# Mutating a minibinder against an SCP2 domain

The target is an SCP2 domain-containing protein from Chlorarachniophyceae, or possibly one domain of it. Its binding site is a largely hydrophobic pocket lined by helices, strands and loops.

Target sequence: MCGLFSGLKSDKIFALMQMGIKAQGEDLVKKIKAVFRFDITKKGKTVKYWLVDLKNGSGKIEEAKKTTKAQCTIKISDRNFAKLMKGTLNPMTAFTTGAVKVTGNVMLAMKLQKLTKLVKQAAPMSKL

Starting binder, 63 residues: DEEFRRLLRDNGIEMSEEDFQELMRVGRERAGEPGVRRFVRKFILVVNIFDFFRYVILRPYFN

The predicted pose of the binder on its target:
Amino acid sequence: MCGLFSGLKSDKIFALMQMGIKAQGEDLVKKIKAVFRFDITKKGKTVKYWLVDLKNGSGKIEEAKKTTKAQCTIKISDRNFAKLMKGTLNPMTAFTTGAVKVTGNVMLAMKLQKLTKLVKQAAPMSKL
Amino acid sequence: DEEFRRLLRDNGIEMSEEDFQELMRVGRERAGEPGVRRFVRKFILVVNIFDFFRYVILRPYFN
Repeated sequence: MCGLFSGLKSDKIFALMQMGIKAQGEDLVKKIKAVFRFDITKKGKTVKYWLVDLKNGSGKIEEAKKTTKAQCTIKISDRNFAKLMKGTLNPMTAFTTGAVKVTGNVMLAMKLQKLTKLVKQAAPMSKL
Repeated sequence: DEEFRRLLRDNGIEMSEEDFQELMRVGRERAGEPGVRRFVRKFILVVNIFDFFRYVILRPYFN
């Protein structure tokens, strides 16, 4: 039913992300202190905005507006967003073809990398 | 080119030499030589954003 009218592959992924933030958001807010806005497009037109708030409270995800402020914005098509999040699209390919556009600073990238590295080191796939 | 290899490495990104040369080629083509540094920084941000959401937030929900 949901797929027939709202139709976005990204809707399900944001719901899963909200579950993840519910589980660990307080710690993420403490470590990241940044707000992300995802501008989901279809055929070059933004059809939905999402706020991922990891700066305030215990974190949240909610539908946003074009005017919603964020430290980092990501513009990407619904299909390519789903592929990147599932790992079936190479980020370099997405970036070099212009399929994803982003704003933000190097400090945010470093914060994200440090957290991801710690999680990957705790995972069974880690060492070479 | 060594500056950009170092920048990628410092931000946790490993790539083949073929991929690195392709990134640099596209960066120079799209942004010109003065804009290559900003282009590479945006690439780093893309990689780290999606790695973070995939591995930190979504990992329990994807196999």

The binder lays its third helix in the pocket, while its second helix rests against target M92 and T96. Residues belong to the binder unless marked as the target's. All structures and outcomes here come from computation, with nothing measured experimentally.

## 1. K42N+Y61F

K42, in helix 3, touches target F95 and hydrogen-bonds to the target V102 backbone. Y61, in the C-terminal tail, covers target L16, M19 and G20.

With K42N+Y61F, the predicted grip is about the same, so the start remains the running best. N42 trades the hydrogen bond for packing and F61 keeps only target L16, suggesting that the lost contacts are dispensable.

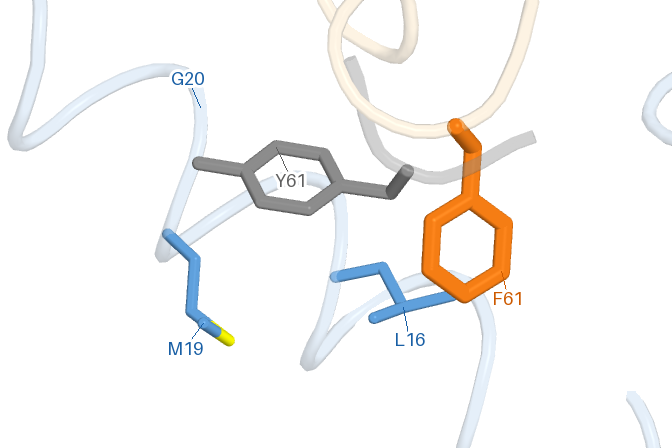
Y61F beside target L16, M19 and G20, with the old side chain gray, the new one orange and target residues blue. Each close-up shows one of several predicted models, with close polar atoms joined by dashes; some don't hold up in repeat predictions, and the text doesn't count them.

## 2. F4Y+R59P

F4, in helix 1, has no lasting target contact, and tail residue R59 touches target A123.

The predicted outcome is improved binding, and this mutant becomes the running best. P59 meets target L16, Y4 stays off the interface, and L45 gains target C72 and V106. Proline may steady the tail, though neither mutation is tested alone.

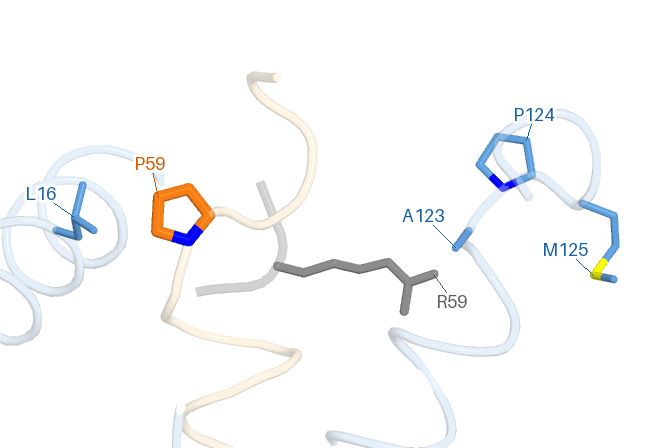
R59P with target L16, A123, P124 and M125.

## 3. N11S+L45V

N11, in helix 1, grazes target A109, M110 and Q113. L45, in helix 3, nestles among target C72, V102, V106, L108 and A109.

After N11S+L45V, the binder is predicted to bind more loosely. S11 gains a backbone hydrogen bond to target Q113, but V45 retains only target V106 and A109. Valine is probably too short for this recess.

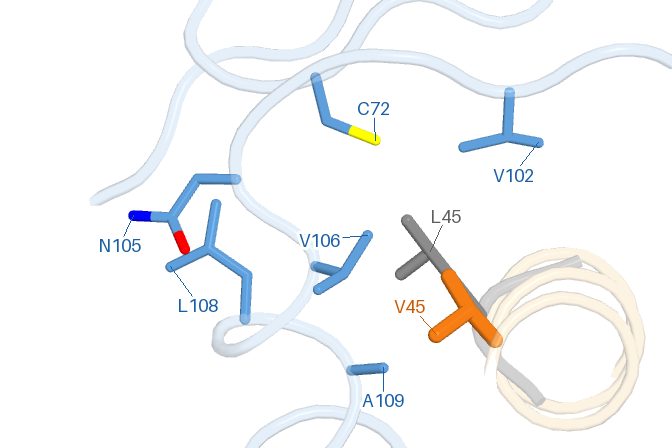
L45V with target C72, V102, V106, L108 and A109.

## 4. D19S+F43Y

D19, in helix 2, touches target M92. F43, in helix 3, lies against target M92 and F95.

This mutant is predicted to stick about as well as the running best and is not kept. Both new residues preserve the contacts, so there seems to be room for a hydroxyl on the ring.

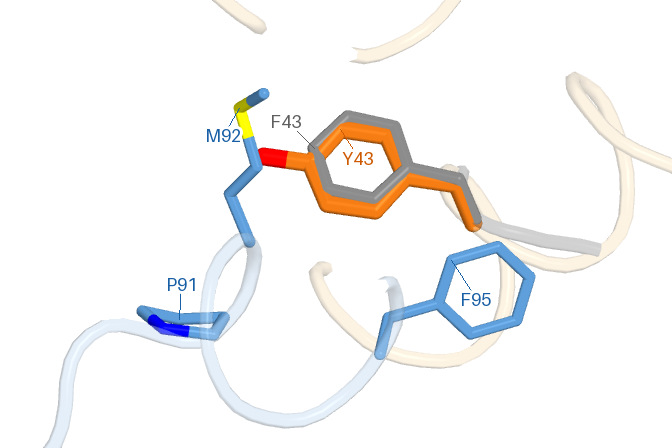
F43Y with target P91, M92 and F95.

## 5. R30S+L45Y+D51L

R30, in helix 2, hydrogen-bonds to the target T96 backbone. In helix 3, L45 fills its recess and D51 forms a salt bridge with target K120.

The modelled mutant engages far less strongly than the running best. Both polar links vanish, and L51 touches target T116. Y45 hydrogen-bonds to the target N105 backbone but leaves target C72 and L108. Any of these losses could contribute.

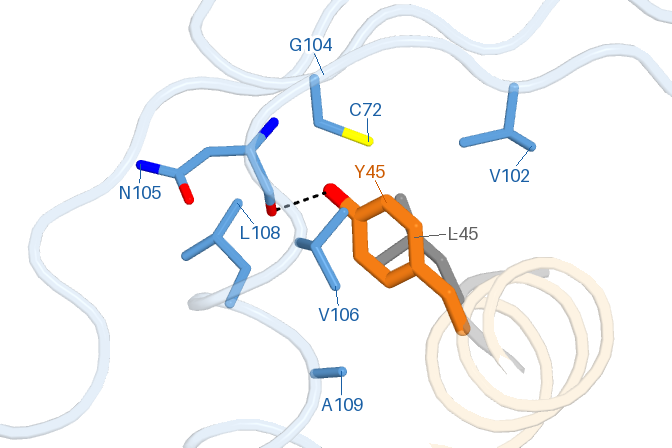
L45Y with target C72, V102, N105, V106 and L108.

## 6. F53Y+V56I+F62L

In helix 3, F53 sits among target M17, F36, F38, V52 and M85, while V56 touches target T116 and V119 and bonds through its backbone to target Q24. Tail residue F62 currently has no stable contact.

When these mutations are applied, binding is expected to weaken. I56 adds target L28 and L62 reaches target M85, but Y53 loses target F36. Burying a hydroxyl among nonpolar side chains may be the cost.

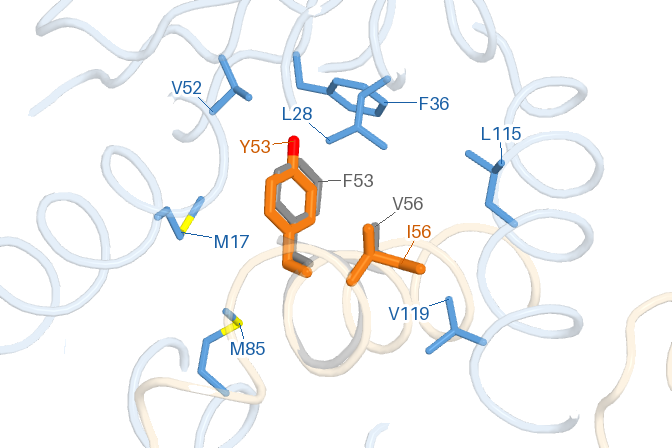
F53Y+V56I with target M17, L28, F36, V52, M85 and V119.

## 7. G12S+F50A+F52H

Loop residue G12 brushes target Q113. In helix 3, F50 contacts target I74, F81, L84 and M85, and F52 contacts target L28, I32, L54, L112 and L115.

With these mutations, the predicted grip is far worse. S12 makes no lasting contact and A50 keeps only target L84. H52 hydrogen-bonds to target T116 but loses target L28 and L54. The pocket is probably left underfilled.

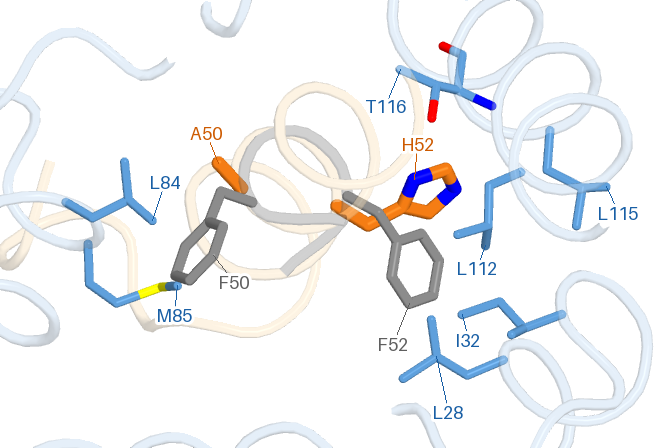
F50A+F52H with target L28, I32, L84, M85, L112 and T116.

## 8. I44L+R54K

In helix 3, I44 skims target A109, while R54 leans on target M85 and hydrogen-bonds to the backbones of target M85 and K86.

The computed outcome is a decline in binding. L44 remains peripheral, and K54 keeps the packing but neither bond. Lysine preserves the charge, yet apparently cannot replace arginine's multiple hydrogen-bond donors.

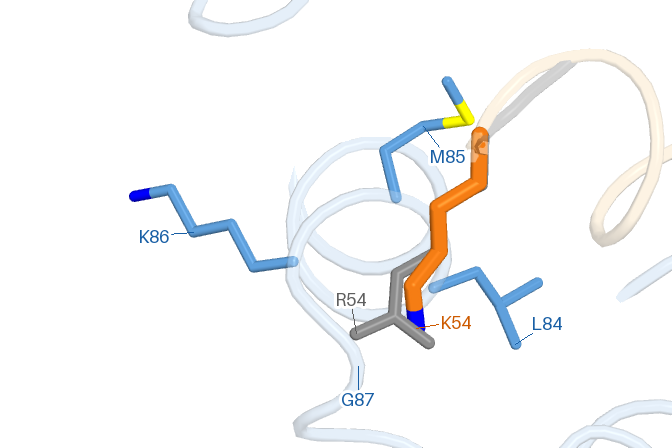
R54K with target L84, M85, K86 and G87.

## 9. R30L+F43A+V46F

R30 bonds to target T96, F43 touches target M92 and F95, and V46, in helix 3, fits against target F95, V100 and V102.

After these mutations, the binder is expected to bind less tightly. L30 loses the hydrogen bond, A43 keeps its neighbours with much less surface, and F46 adds target P91. The added ring seemingly fails to offset the losses.

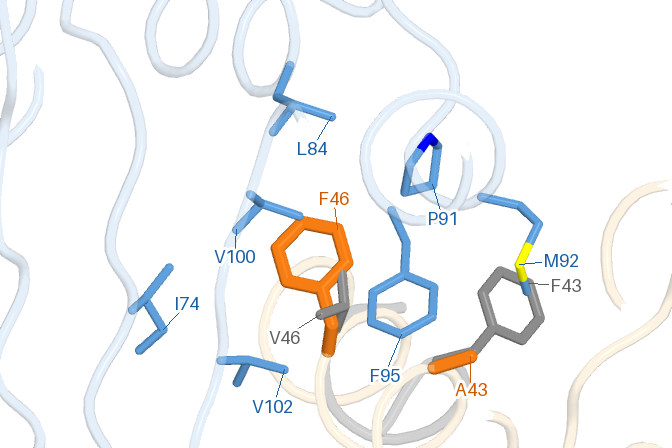
F43A+V46F with target P91, M92, F95, V100 and V102.

## 10. L23S+I44F

L23, in helix 2, lightly contacts target M92 and T96, and I44 just reaches target A109.

This mutant is expected to stick far worse than the running best. S23 leaves the interface and F44 spreads over target A109, M110 and Q113, while L45 loses target C72 and V106. The ring may shift helix 3, or serine may loosen the binder's own core.

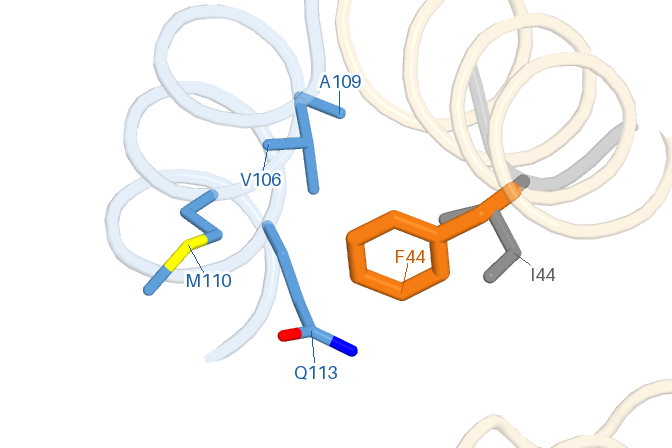
I44F with target V106, A109, M110 and Q113.

## 11. N11Q+F43H+L45F

N11 lies at the rim near target Q113, F43 rests on target M92 and F95, and L45 reaches in to target C72 and L108.

Predicted engagement is far weaker than for the running best. Q11 stays marginal and H43 keeps its partners, but F45 loses target C72, V106 and L108. A poorly fitting ring at 45 and greater polarity at 43 are plausible causes.

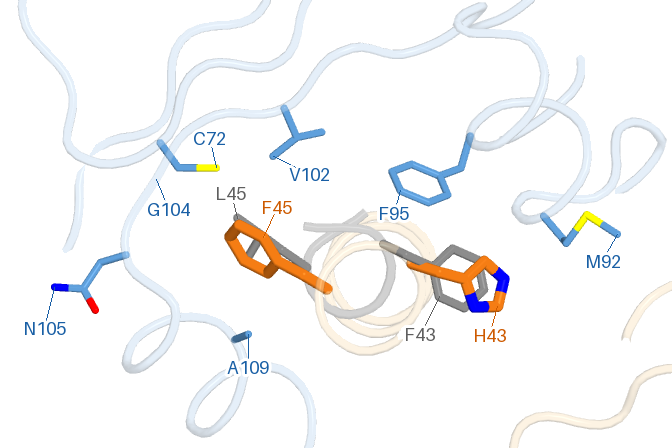
F43H+L45F with target C72, M92, F95, V102 and A109.

## 12. F43I+V46I

F43 and V46 share target F95, with F43 also on target M92 and V46 on target V100 and V102.

When F43I+V46I is applied, binding is predicted to weaken sharply. Both isoleucines keep those partners, so their contacts do not explain the drop. Elsewhere, D19 and E22 lose target M92 and L45 loses target C72, hinting at altered seating.

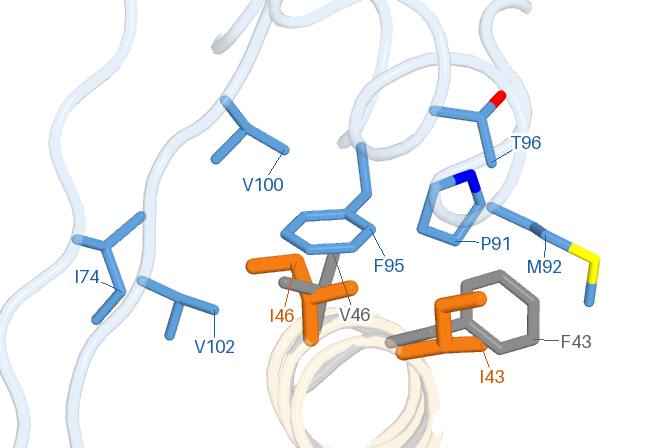
F43I+V46I with target M92, F95, V100 and V102.

## 13. L45W+F50L+I57N

L45 occupies its recess, F50 meets target I74, F81, L84 and M85, and I57, ending helix 3, touches target M17, I21 and L28.

With these mutations, the modelled grip is much worse. W45 lies along target V102 through V106, abandoning target C72 and L108. L50 touches only target L84 and V100, and N57 hardly reaches the old partners. Hydrophobic packing probably suffers at all three positions.

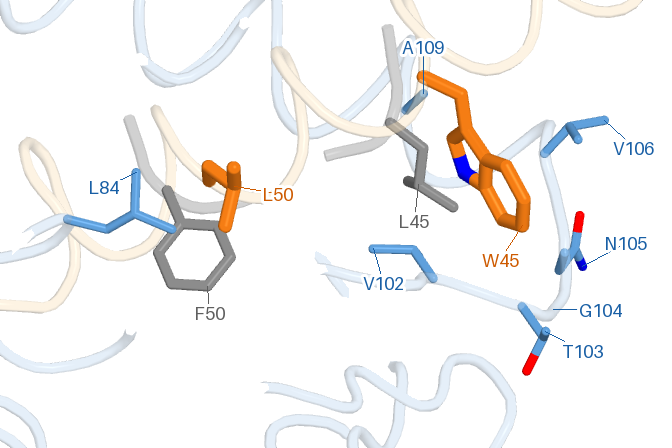
L45W+F50L with target L84, V102, T103, G104, N105 and V106.

## 14. L23E+L45K+F62V

L23 grazes target M92 and T96, L45 packs between target C72 and A109, and F62 has no persistent partner.

The predicted outcome is a large decline. E23 touches target T96 and V62 stays unengaged. K45 hydrogen-bonds to the target G104 backbone but loses target C72, L108 and A109. Charges likely suit these two leucine sites poorly.

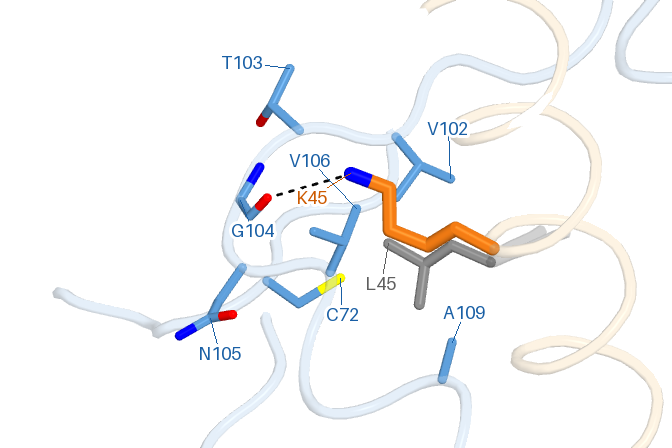
L45K with target C72, V102, G104, V106 and A109.

## 15. R38K+F52L

R38, in helix 3, brushes target G104 and V106. F52 is surrounded by target L28, I32, L54, L112 and L115.

After R38K+F52L, predicted binding is looser. K38 holds no contact, and L52 touches only target I32 and T116. Hydrophobicity alone seems insufficient at 52 without phenylalanine's reach.

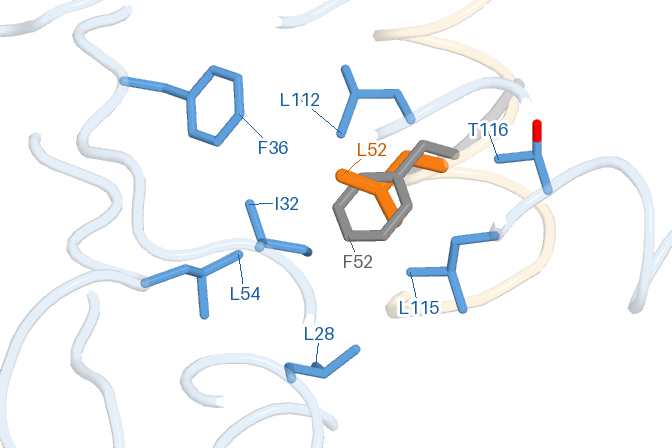
F52L with target L28, I32, L54, L112, L115 and T116.

## 16. I13V+P34A+R37L

I13 lies in the loop after helix 1, and P34 and R37 sit early in helix 3. None touches the target consistently.

This mutant is predicted to stick better than the running best and replaces it. The new residues also stay off the interface. Y55 gains target T116 and L58 gains target I13, while F53 loses target F36 and R54 its bond to target K86. These mixed changes give no clear explanation, though an effect on the binder's fold is possible.

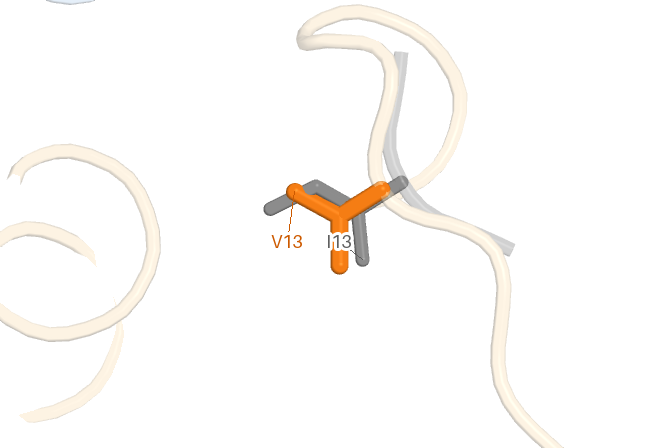
I13V, with no target residue close enough to draw.

## 17. R41F+V46A

R41, in helix 3, rests on target V106, and V46 contacts target F95, V100 and V102.

The modelled mutant engages far less strongly than the new running best. F41 keeps its partner, but A46 retains only target V102, and L45 loses target C72 and V106. Alanine probably leaves a gap.

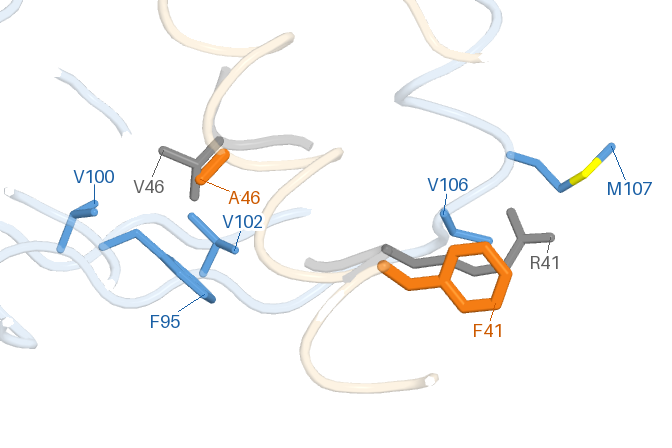
R41F+V46A with target F95, V100, V102 and V106.

## 18. N11D+E22R

N11 skims target A109, M110 and Q113, and E22, in helix 2, touches target M92.

When N11D+E22R is applied, binding is expected to weaken. D11 remains marginal and R22 still meets target M92. The contacts reveal little, though the altered charges may matter.

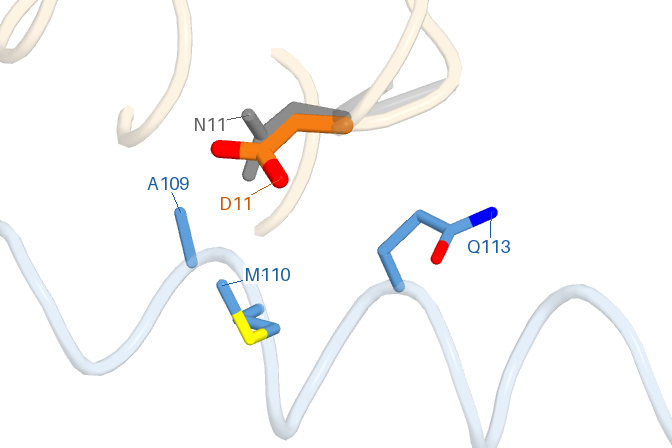
N11D with target A109, M110 and Q113.

## The final design and what the target favors

The overall best is mutant 16, carrying F4Y+I13V+P34A+R37L+R59P. It is predicted to bind far better than the start, although P59 is the only new residue in steady contact with the target.

Final sequence: DEEYRRLLRDNGVEMSEEDFQELMRVGRERAGEAGVLRFVRKFILVVNIFDFFRYVILPPYFN

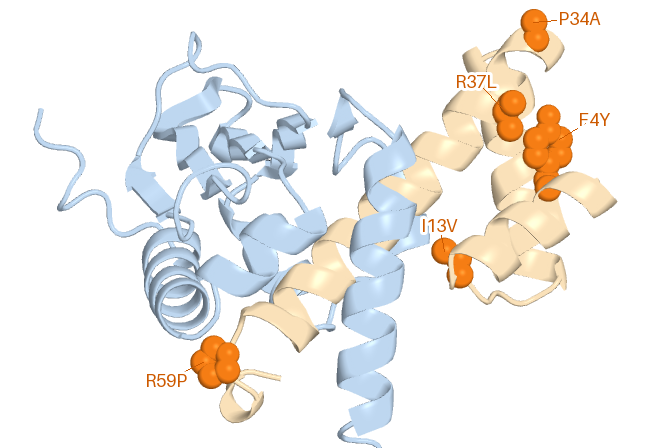
The final complex, with the target pale blue, the binder pale orange and side chains that differ from the start as orange spheres.

The predictions favor a helix with a closely fitted hydrophobic face: phenylalanines at 50, 52 and 53, leucine at 45 reaching target C72 and L108, and valine at 46. Position 43 appears to accept phenylalanine or tyrosine against target M92 and F95. Around this core, the favored designs keep R30 and R54 bonded to the target backbone, D51 paired with target K120, and a nonpolar tail over target L16.

Because the mutations come in groups, these individual preferences are inferences. The predictions argue against resizing 45 or 46, shrinking the pocket's phenylalanines, and placing polar groups on the buried face. New hydrogen bonds do not appear to repay lost hydrophobic packing, while positions away from the interface offer room for predicted gains.